# Shaping a nanobody against the head-to-tail stopper

A phenylalanine, set in a loop just after two glycines, is the most distinctive residue of this site on the head-to-tail stopper. The site also includes a valine, several threonines and a strand bearing an aspartate and an arginine.

Target sequence: MDPLKGFWTRKIRVRRLLGTGPYGDRHVDETAAETVLCRLKHENRLVRDSAGEEVVSRSRASMAATTPTIPTGSLVQVPGETAWRKVIAEDRHVGGFDHSPDYYSIELT

Starting nanobody sequence: QLQLVESGGGLVQAGGSMRLSCAASRNIDFLNMGWHRQAPGKQRELVAKIVVDKTKFADSVKGRFTISRDNTKNTVYLQMNSLKVEDTAVYYCAAYADVSGQMYWGQGTQVTVSS

The predicted pose of the binder on its target:
Amino acid sequence: MDPLKGFWTRKIRVRRLLGTGPYGDRHVDETAAETVLCRLKHENRLVRDSAGEEVVSRSRASMAATTPTIPTGSLVQVPGETAWRKVIAEDRHVGGFDHSPDYYSIELT
Amino acid sequence: QLQLVESGGGLVQAGGSMRLSCAASRNIDFLNMGWHRQAPGKQRELVAKIVVDKTKFADSVKGRFTISRDNTKNTVYLQMNSLKVEDTAVYYCAAYADVSGQMYWGQGTQVTVSS
């Protein structure tokens, strides 16, 4: 059972990173973007990206722990915006032995 | 409906090793999967958990047990090393299969560790 199921009240659209190359990143096409239920928190936070550089996260999306991995560099569209934000960090939280819940989170530019 | 079938249990001497398998009737790539055990007269307890690519273990088995999955075979494994008599139990595979929060359980497989 997902004890956080009632917290996933917002929808984001996700275009996972498919690869990187000399001409830039490739992502799932916009017409095939996945809709994911999540909880959004808009707060500036300093985080480290995949290269270890400090970057500002302007939003965090939390979602079901079983969400397929959304790699850093993936694109996410939050409700009410037409722009696609970049995923700068992701983390899968596994609880259960210490009473903490399982969930998945991403940090967005 | 998701069905789970455990196998690999049996009798093993203390200090020995055993590998349990849990075959799922459908794709498990993005399932929250785990192993529980129930010793006679005791409550069922969580032993090991795998959520996509992250694992976690009960303190009593850390360093001795590992959990893995083979998504091409829809199978989760529990590798049990350095077995103790206290590990004797029926081992159950479990899955947390969808947004409804439904738990699915296998029928269990007996593991008996003799001294």

Structures and binding effects alike come from computation here, and none has been measured. Residues are numbered sequentially along each chain, without an antibody numbering scheme.

In the starting model, the binder's CDR2 lies against the target's D91, R92, V94 and F97. CDR1 reaches the target's P68 and D102, while CDR3 meets its N-terminus. Each trial makes substitutions in the parent, the best design so far, and is compared with it.

## 1. What do S100K and G101A do in CDR3?

They bring a predicted loss, and the parent stays. Binder S100 only grazes the target's K5, while binder G101 shares a backbone hydrogen bond with the target's M1. The variant cannot be placed reliably, so its contacts are unknown. A new lysine might repel K5, or alanine might restrict a backbone shape that glycine allows.

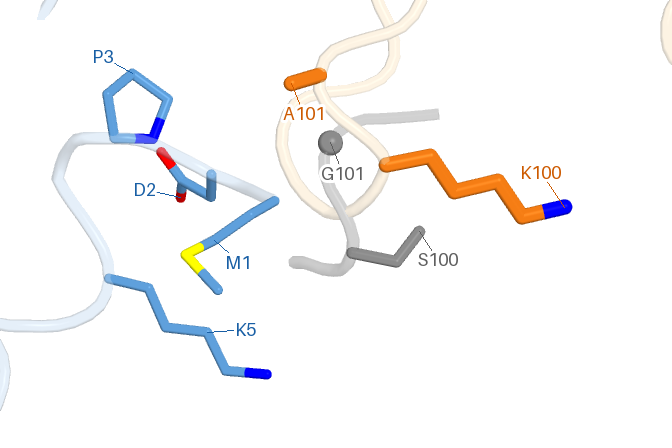
Binder substitutions G101A and S100K are shown with target M1, D2, P3 and K5, with old side chains in gray, new ones in orange and target residues in blue. Only one of the repeated predictions is pictured each time, with dashes for its possible hydrogen bonds; a bond that most other predictions lack is treated as absent in the text.

## 2. How do V51I and A58Y fare in CDR2?

The predicted effect is negative, so neither is kept. In the parent, V51 rests against the target's A65 and V94, and A58 against its F97. Both substitutions add bulk where the surfaces already meet. Crowding is plausible, though there is no dependable model of the variant complex to show it.

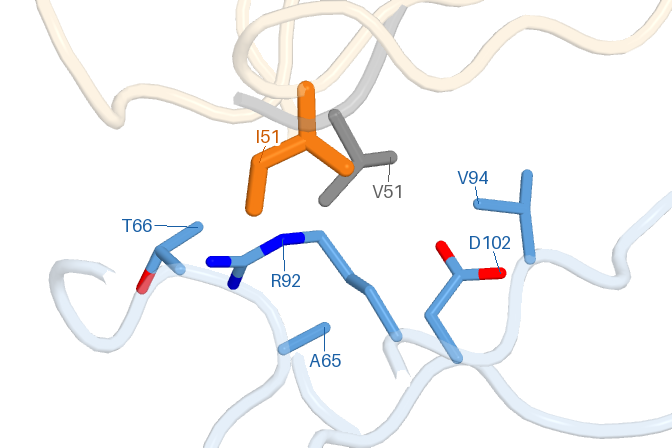
Binder V51I is overlaid on the parent's pose near target A65, T66, R92 and V94.

## 3. What follows from K56Y and Y96F?

The modelled interaction gets weaker, and the parent is retained. Its CDR2 residue K56 lies along the target's V94 and F97 and hydrogen-bonds to the V94 backbone. Its CDR3 residue Y96 packs against the target's M1 and D2 and bonds to their backbone. Removing the lysine amine or the tyrosine hydroxyl could cost those bonds, but the variant's placement is uncertain.

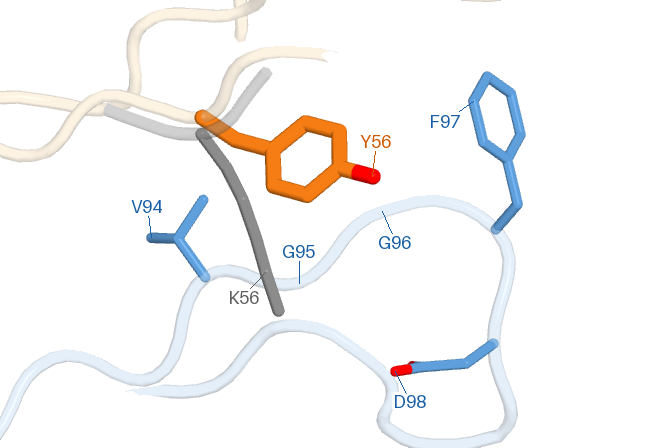
Binder K56Y is shown beside target V94, G95, G96 and F97.

## 4. What happens with D29G and F30Y in CDR1?

There is a predicted gain, and this variant becomes the parent. Binder position 29 has no stable target contact before or after. Binder F30 lies against the target's P68, whereas Y30 only brushes its T66.

Elsewhere, the binder's framework residue L46 gains packing against the target's G96, and binder K49 against the target's F97. A more flexible CDR1 may let the nanobody settle onto that loop, though neither substitution can be credited alone.

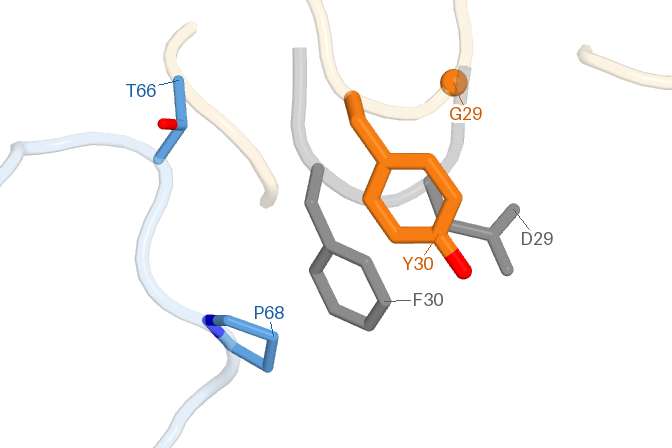
Binder F30Y and D29G appear with target T66 and P68.

## 5. What comes of V52T and K54N in CDR2?

The predicted loss is large, and both are dropped. Binder V52 sits against the target's T66 and R92. Binder K54 forms a salt bridge with the target's D91, bonds to its R92 backbone and lies along R92 and V94. No reliable pose emerges for the variant. Short, neutral asparagine cannot supply that salt bridge, and threonine makes a packing position more polar, so either could contribute.

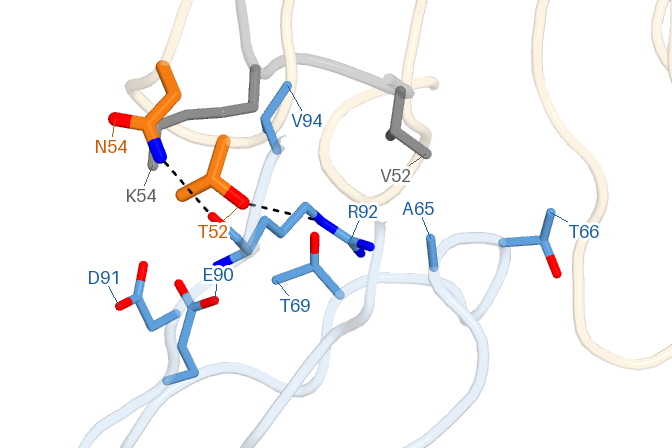
Binder K54N and V52T are shown with target residues including T66, D91, R92 and V94.

## 6. How does the design respond to F57Y and A97S?

The modelled interaction gets much weaker, leaving the parent in place. Binder F57, in CDR2, skims the target's F97, and binder A97, in CDR3, shares a backbone hydrogen bond with the target's M1. Each substitution adds just a hydroxyl. The variant has no trustworthy pose, and the old contacts do not explain so large an effect.

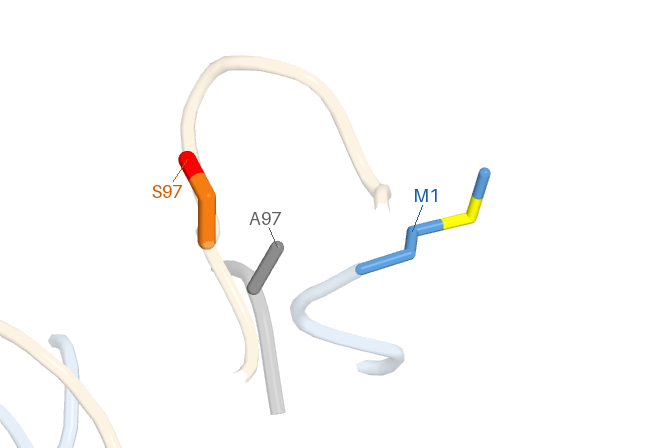
Binder A97S is shown beside target M1.

## 7. What about A58W and A97Q?

Their predicted effect is strongly negative, and neither carries forward. Tryptophan replaces the small binder alanine that meets the target's F97, and glutamine replaces the one whose backbone bonds to the target's M1. The new contacts cannot be assigned with confidence. As with A58Y, there may be too little room for a ring, although neither trial isolates position 58.

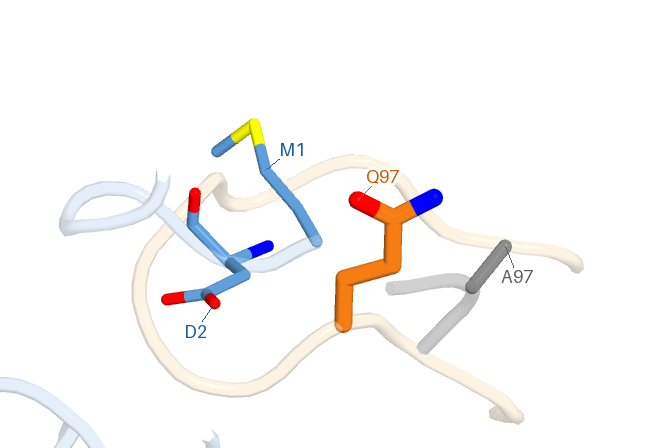
Binder A97Q is overlaid on the parent's pose near target M1 and D2.

## 8. Where do N32T and M103T lead?

They lead to a predicted gain and a new parent. In CDR1, N32 hydrogen-bonds to the target's D102, whereas T32 only lightly touches D102 and the target's T66. Binder position 103, in CDR3, has no lasting target contact in either form. Binder D98 also loses a hydrogen bond to T66, so the contacts offer no clear reason for the gain.

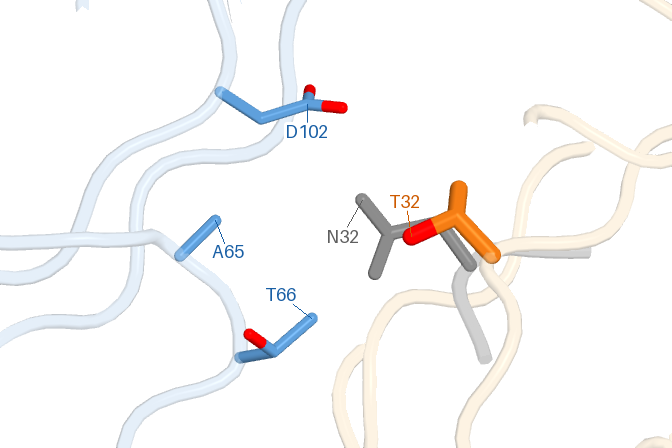
Binder N32T appears with target A65, T66 and D102.

## 9. What is the effect of K49S and D98I?

A large loss is predicted, so the parent stands. Its K49, in CDR2, forms a salt bridge with the target's D102, bonds to the target's G95 backbone and packs against its V94 and F97. Binder D98, in CDR3, shares a backbone hydrogen bond with the target's M1. The variant's arrangement is unresolved, but serine lacks lysine's reach and charge, which may account for part of the loss.

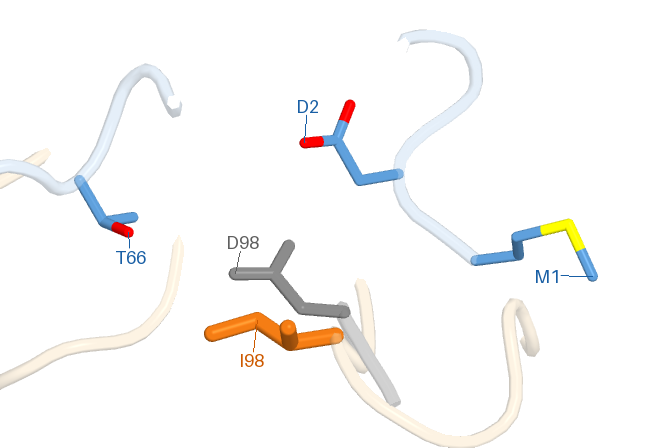
Binder D98I is overlaid on the parent's pose near target M1, D2 and T66.

## 10. How do T32I and Q102S compare with the parent?

The modelled interaction gets stronger, and both enter the new parent. Where binder T32 merely brushes the target's T66 and D102, I32 packs against them. Isoleucine keeps threonine's branched shape while adding nonpolar surface, so it may fill this space better. Binder position 102, in CDR3, makes no steady contact before or after, though an indirect contribution remains possible.

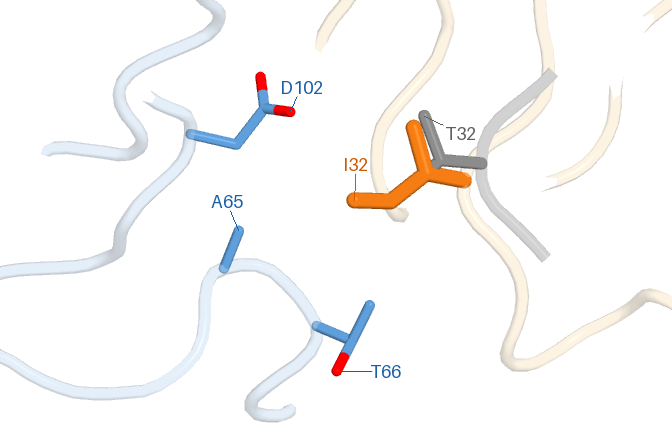
Binder T32I is shown with target A65, T66 and D102.

## 11. What do Y30L and K49T bring?

They bring a large predicted loss and are set aside. Binder Y30 has only a glancing contact with the target's T66, while binder K49 engages the target's V94, G95, F97 and D102. With no convincing pose for the variant, the cause is an inference, but as in trial 9 a short, neutral residue has replaced a well-connected lysine.

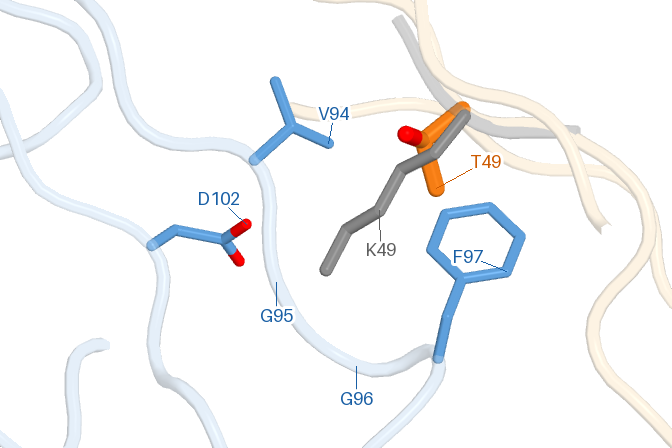
Binder K49T is overlaid on the parent's pose near target V94, G95, F97 and D102.

## 12. How do I32Y and D98A turn out?

The predicted effect is strongly negative, and the parent is unchanged. Its I32 packs against the target's T66 and D102, and in this parent binder D98 again hydrogen-bonds to T66. The variant cannot be positioned with confidence. Tyrosine may be too large for the space isoleucine occupies, and alanine has no side-chain group to accept a hydrogen bond.

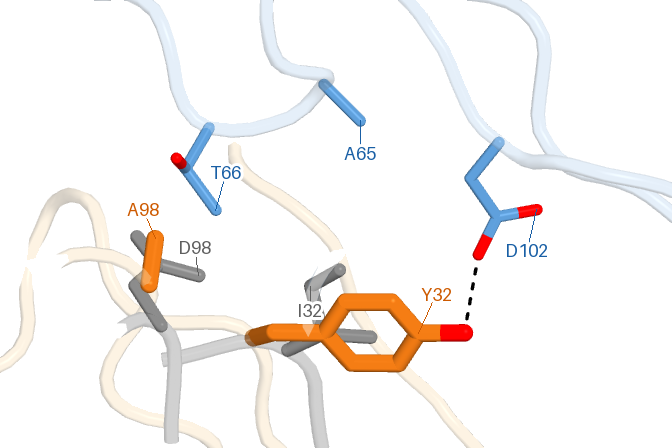
Binder I32Y and D98A appear with target A65, T66 and D102.

## 13. What changes with K56V and V99Q?

The result is a predicted loss, so neither is kept. Binder V56 still meets the target's V94 but lacks lysine's bond to that backbone and its packing against the target's F97. Binder K49 also loses its packing on F97.

In CDR3, Q99 grazes the target's K5 where V99 has no stable contact, and binder V51 gains packing against the target's T66. These additions apparently do not offset the reduced contact with the F97 loop.

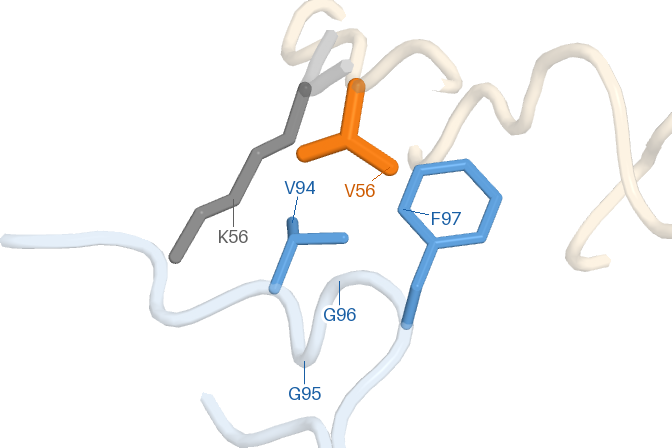
Binder K56V is shown beside target V94, G95, G96 and F97.

## 14. What results from K49Y and A58G in CDR2?

The modelled interaction becomes much weaker, and the parent remains. Tyrosine is large but cannot reproduce binder K49's salt bridge with the target's D102. Glycine removes the methyl group that binder A58 offers the target's F97. Either could matter, and the variant yields no reliable pose to distinguish them.

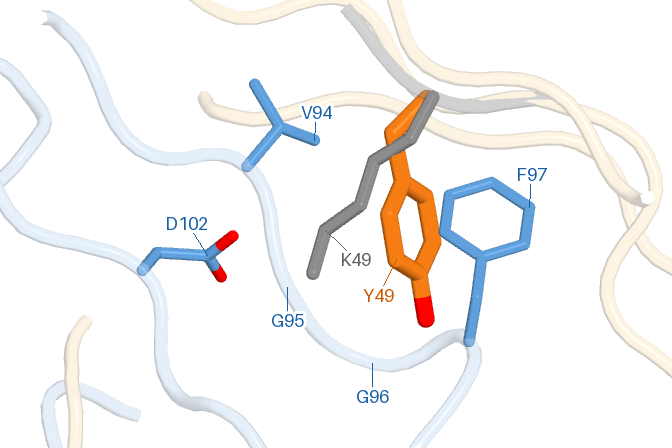
Binder K49Y is overlaid on the parent's pose near target V94, G95, F97 and D102.

## 15. How do F57Y and Y96L fare?

Their predicted effect is negative, and both are left behind. Binder position 57 skims the target's F97 with either ring. Binder Y96 lightly touches the target's M1 in this parent, whereas L96 makes no persistent contact. Binder K49 again loses its packing against F97, suggesting an indirect disturbance at that loop.

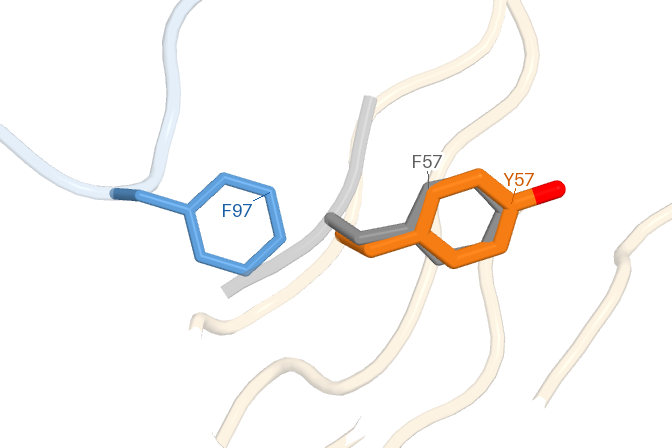
Binder F57Y is shown beside target F97.

## 16. What happens with I32P and V52T?

A loss is predicted, and the parent is kept. Binder P32 only brushes the target's T66 and D102, where isoleucine packs against them. Binder T52 keeps valine's packing on the target's R92 and adds hydrogen bonds to R92 and the target's A65 backbone, but gives up packing on T66. Binder K56 also loses its bond to the target's V94 backbone. The new polar contacts seem not to compensate.

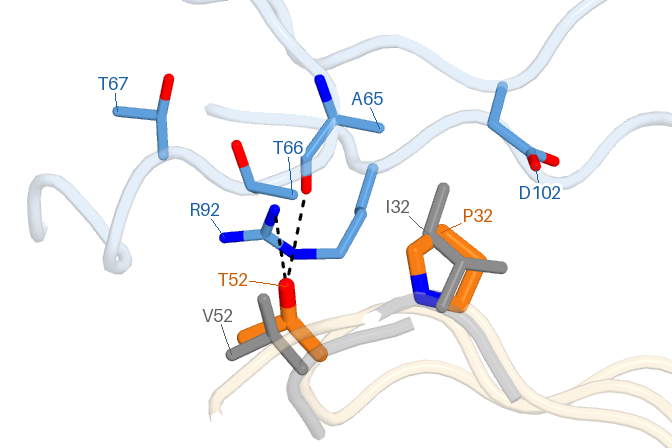
Binder V52T and I32P appear with target A65, T66, R92 and D102.

## Which design ranks best overall?

The design from trial 10 ranks best, carrying D29G, F30Y, N32I, Q102S and M103T relative to the start. Its predicted gain over the start is large, and its interface is modelled with moderate confidence.

Final nanobody sequence: QLQLVESGGGLVQAGGSMRLSCAASRNIGYLIMGWHRQAPGKQRELVAKIVVDKTKFADSVKGRFTISRDNTKNTVYLQMNSLKVEDTAVYYCAAYADVSGSTYWGQGTQVTVSS

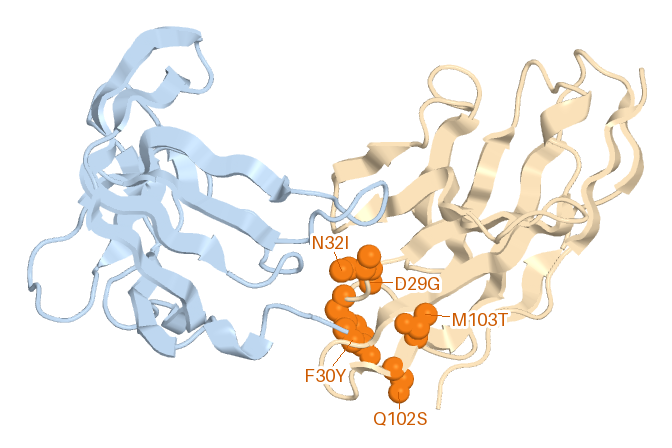
The whole final complex shows the target in pale blue and the binder in pale orange, with side chains that differ from the start as orange spheres.

## What does this target want from a binder?

The predictions favor an interface carried by CDR2, with lysines whose long chains pack while their charged tips make polar contacts. Binder K49 pairs with the target's D102 and K54 with its D91, while K56 bonds to its V94 backbone. Each also lies against V94. Binder D53 supplies the opposite charge to the target's R92.

Around these, the models favor modestly sized nonpolar side chains. Binder I32 meets the target's T66 and D102, binder V51 and V52 cover its A65, T66, R92 and V94, and binder L46 and A58 meet its F97. From CDR3, D98 adds a hydrogen bond to the target's T66.

The predictions argue against replacing those lysines with neutral residues, putting a large ring or glycine at binder position 58, or using tyrosine or proline at 32. Variants that alter binder positions 96 to 101 also show predicted losses. Because the substitutions come in pairs, each preference at a single position remains an inference.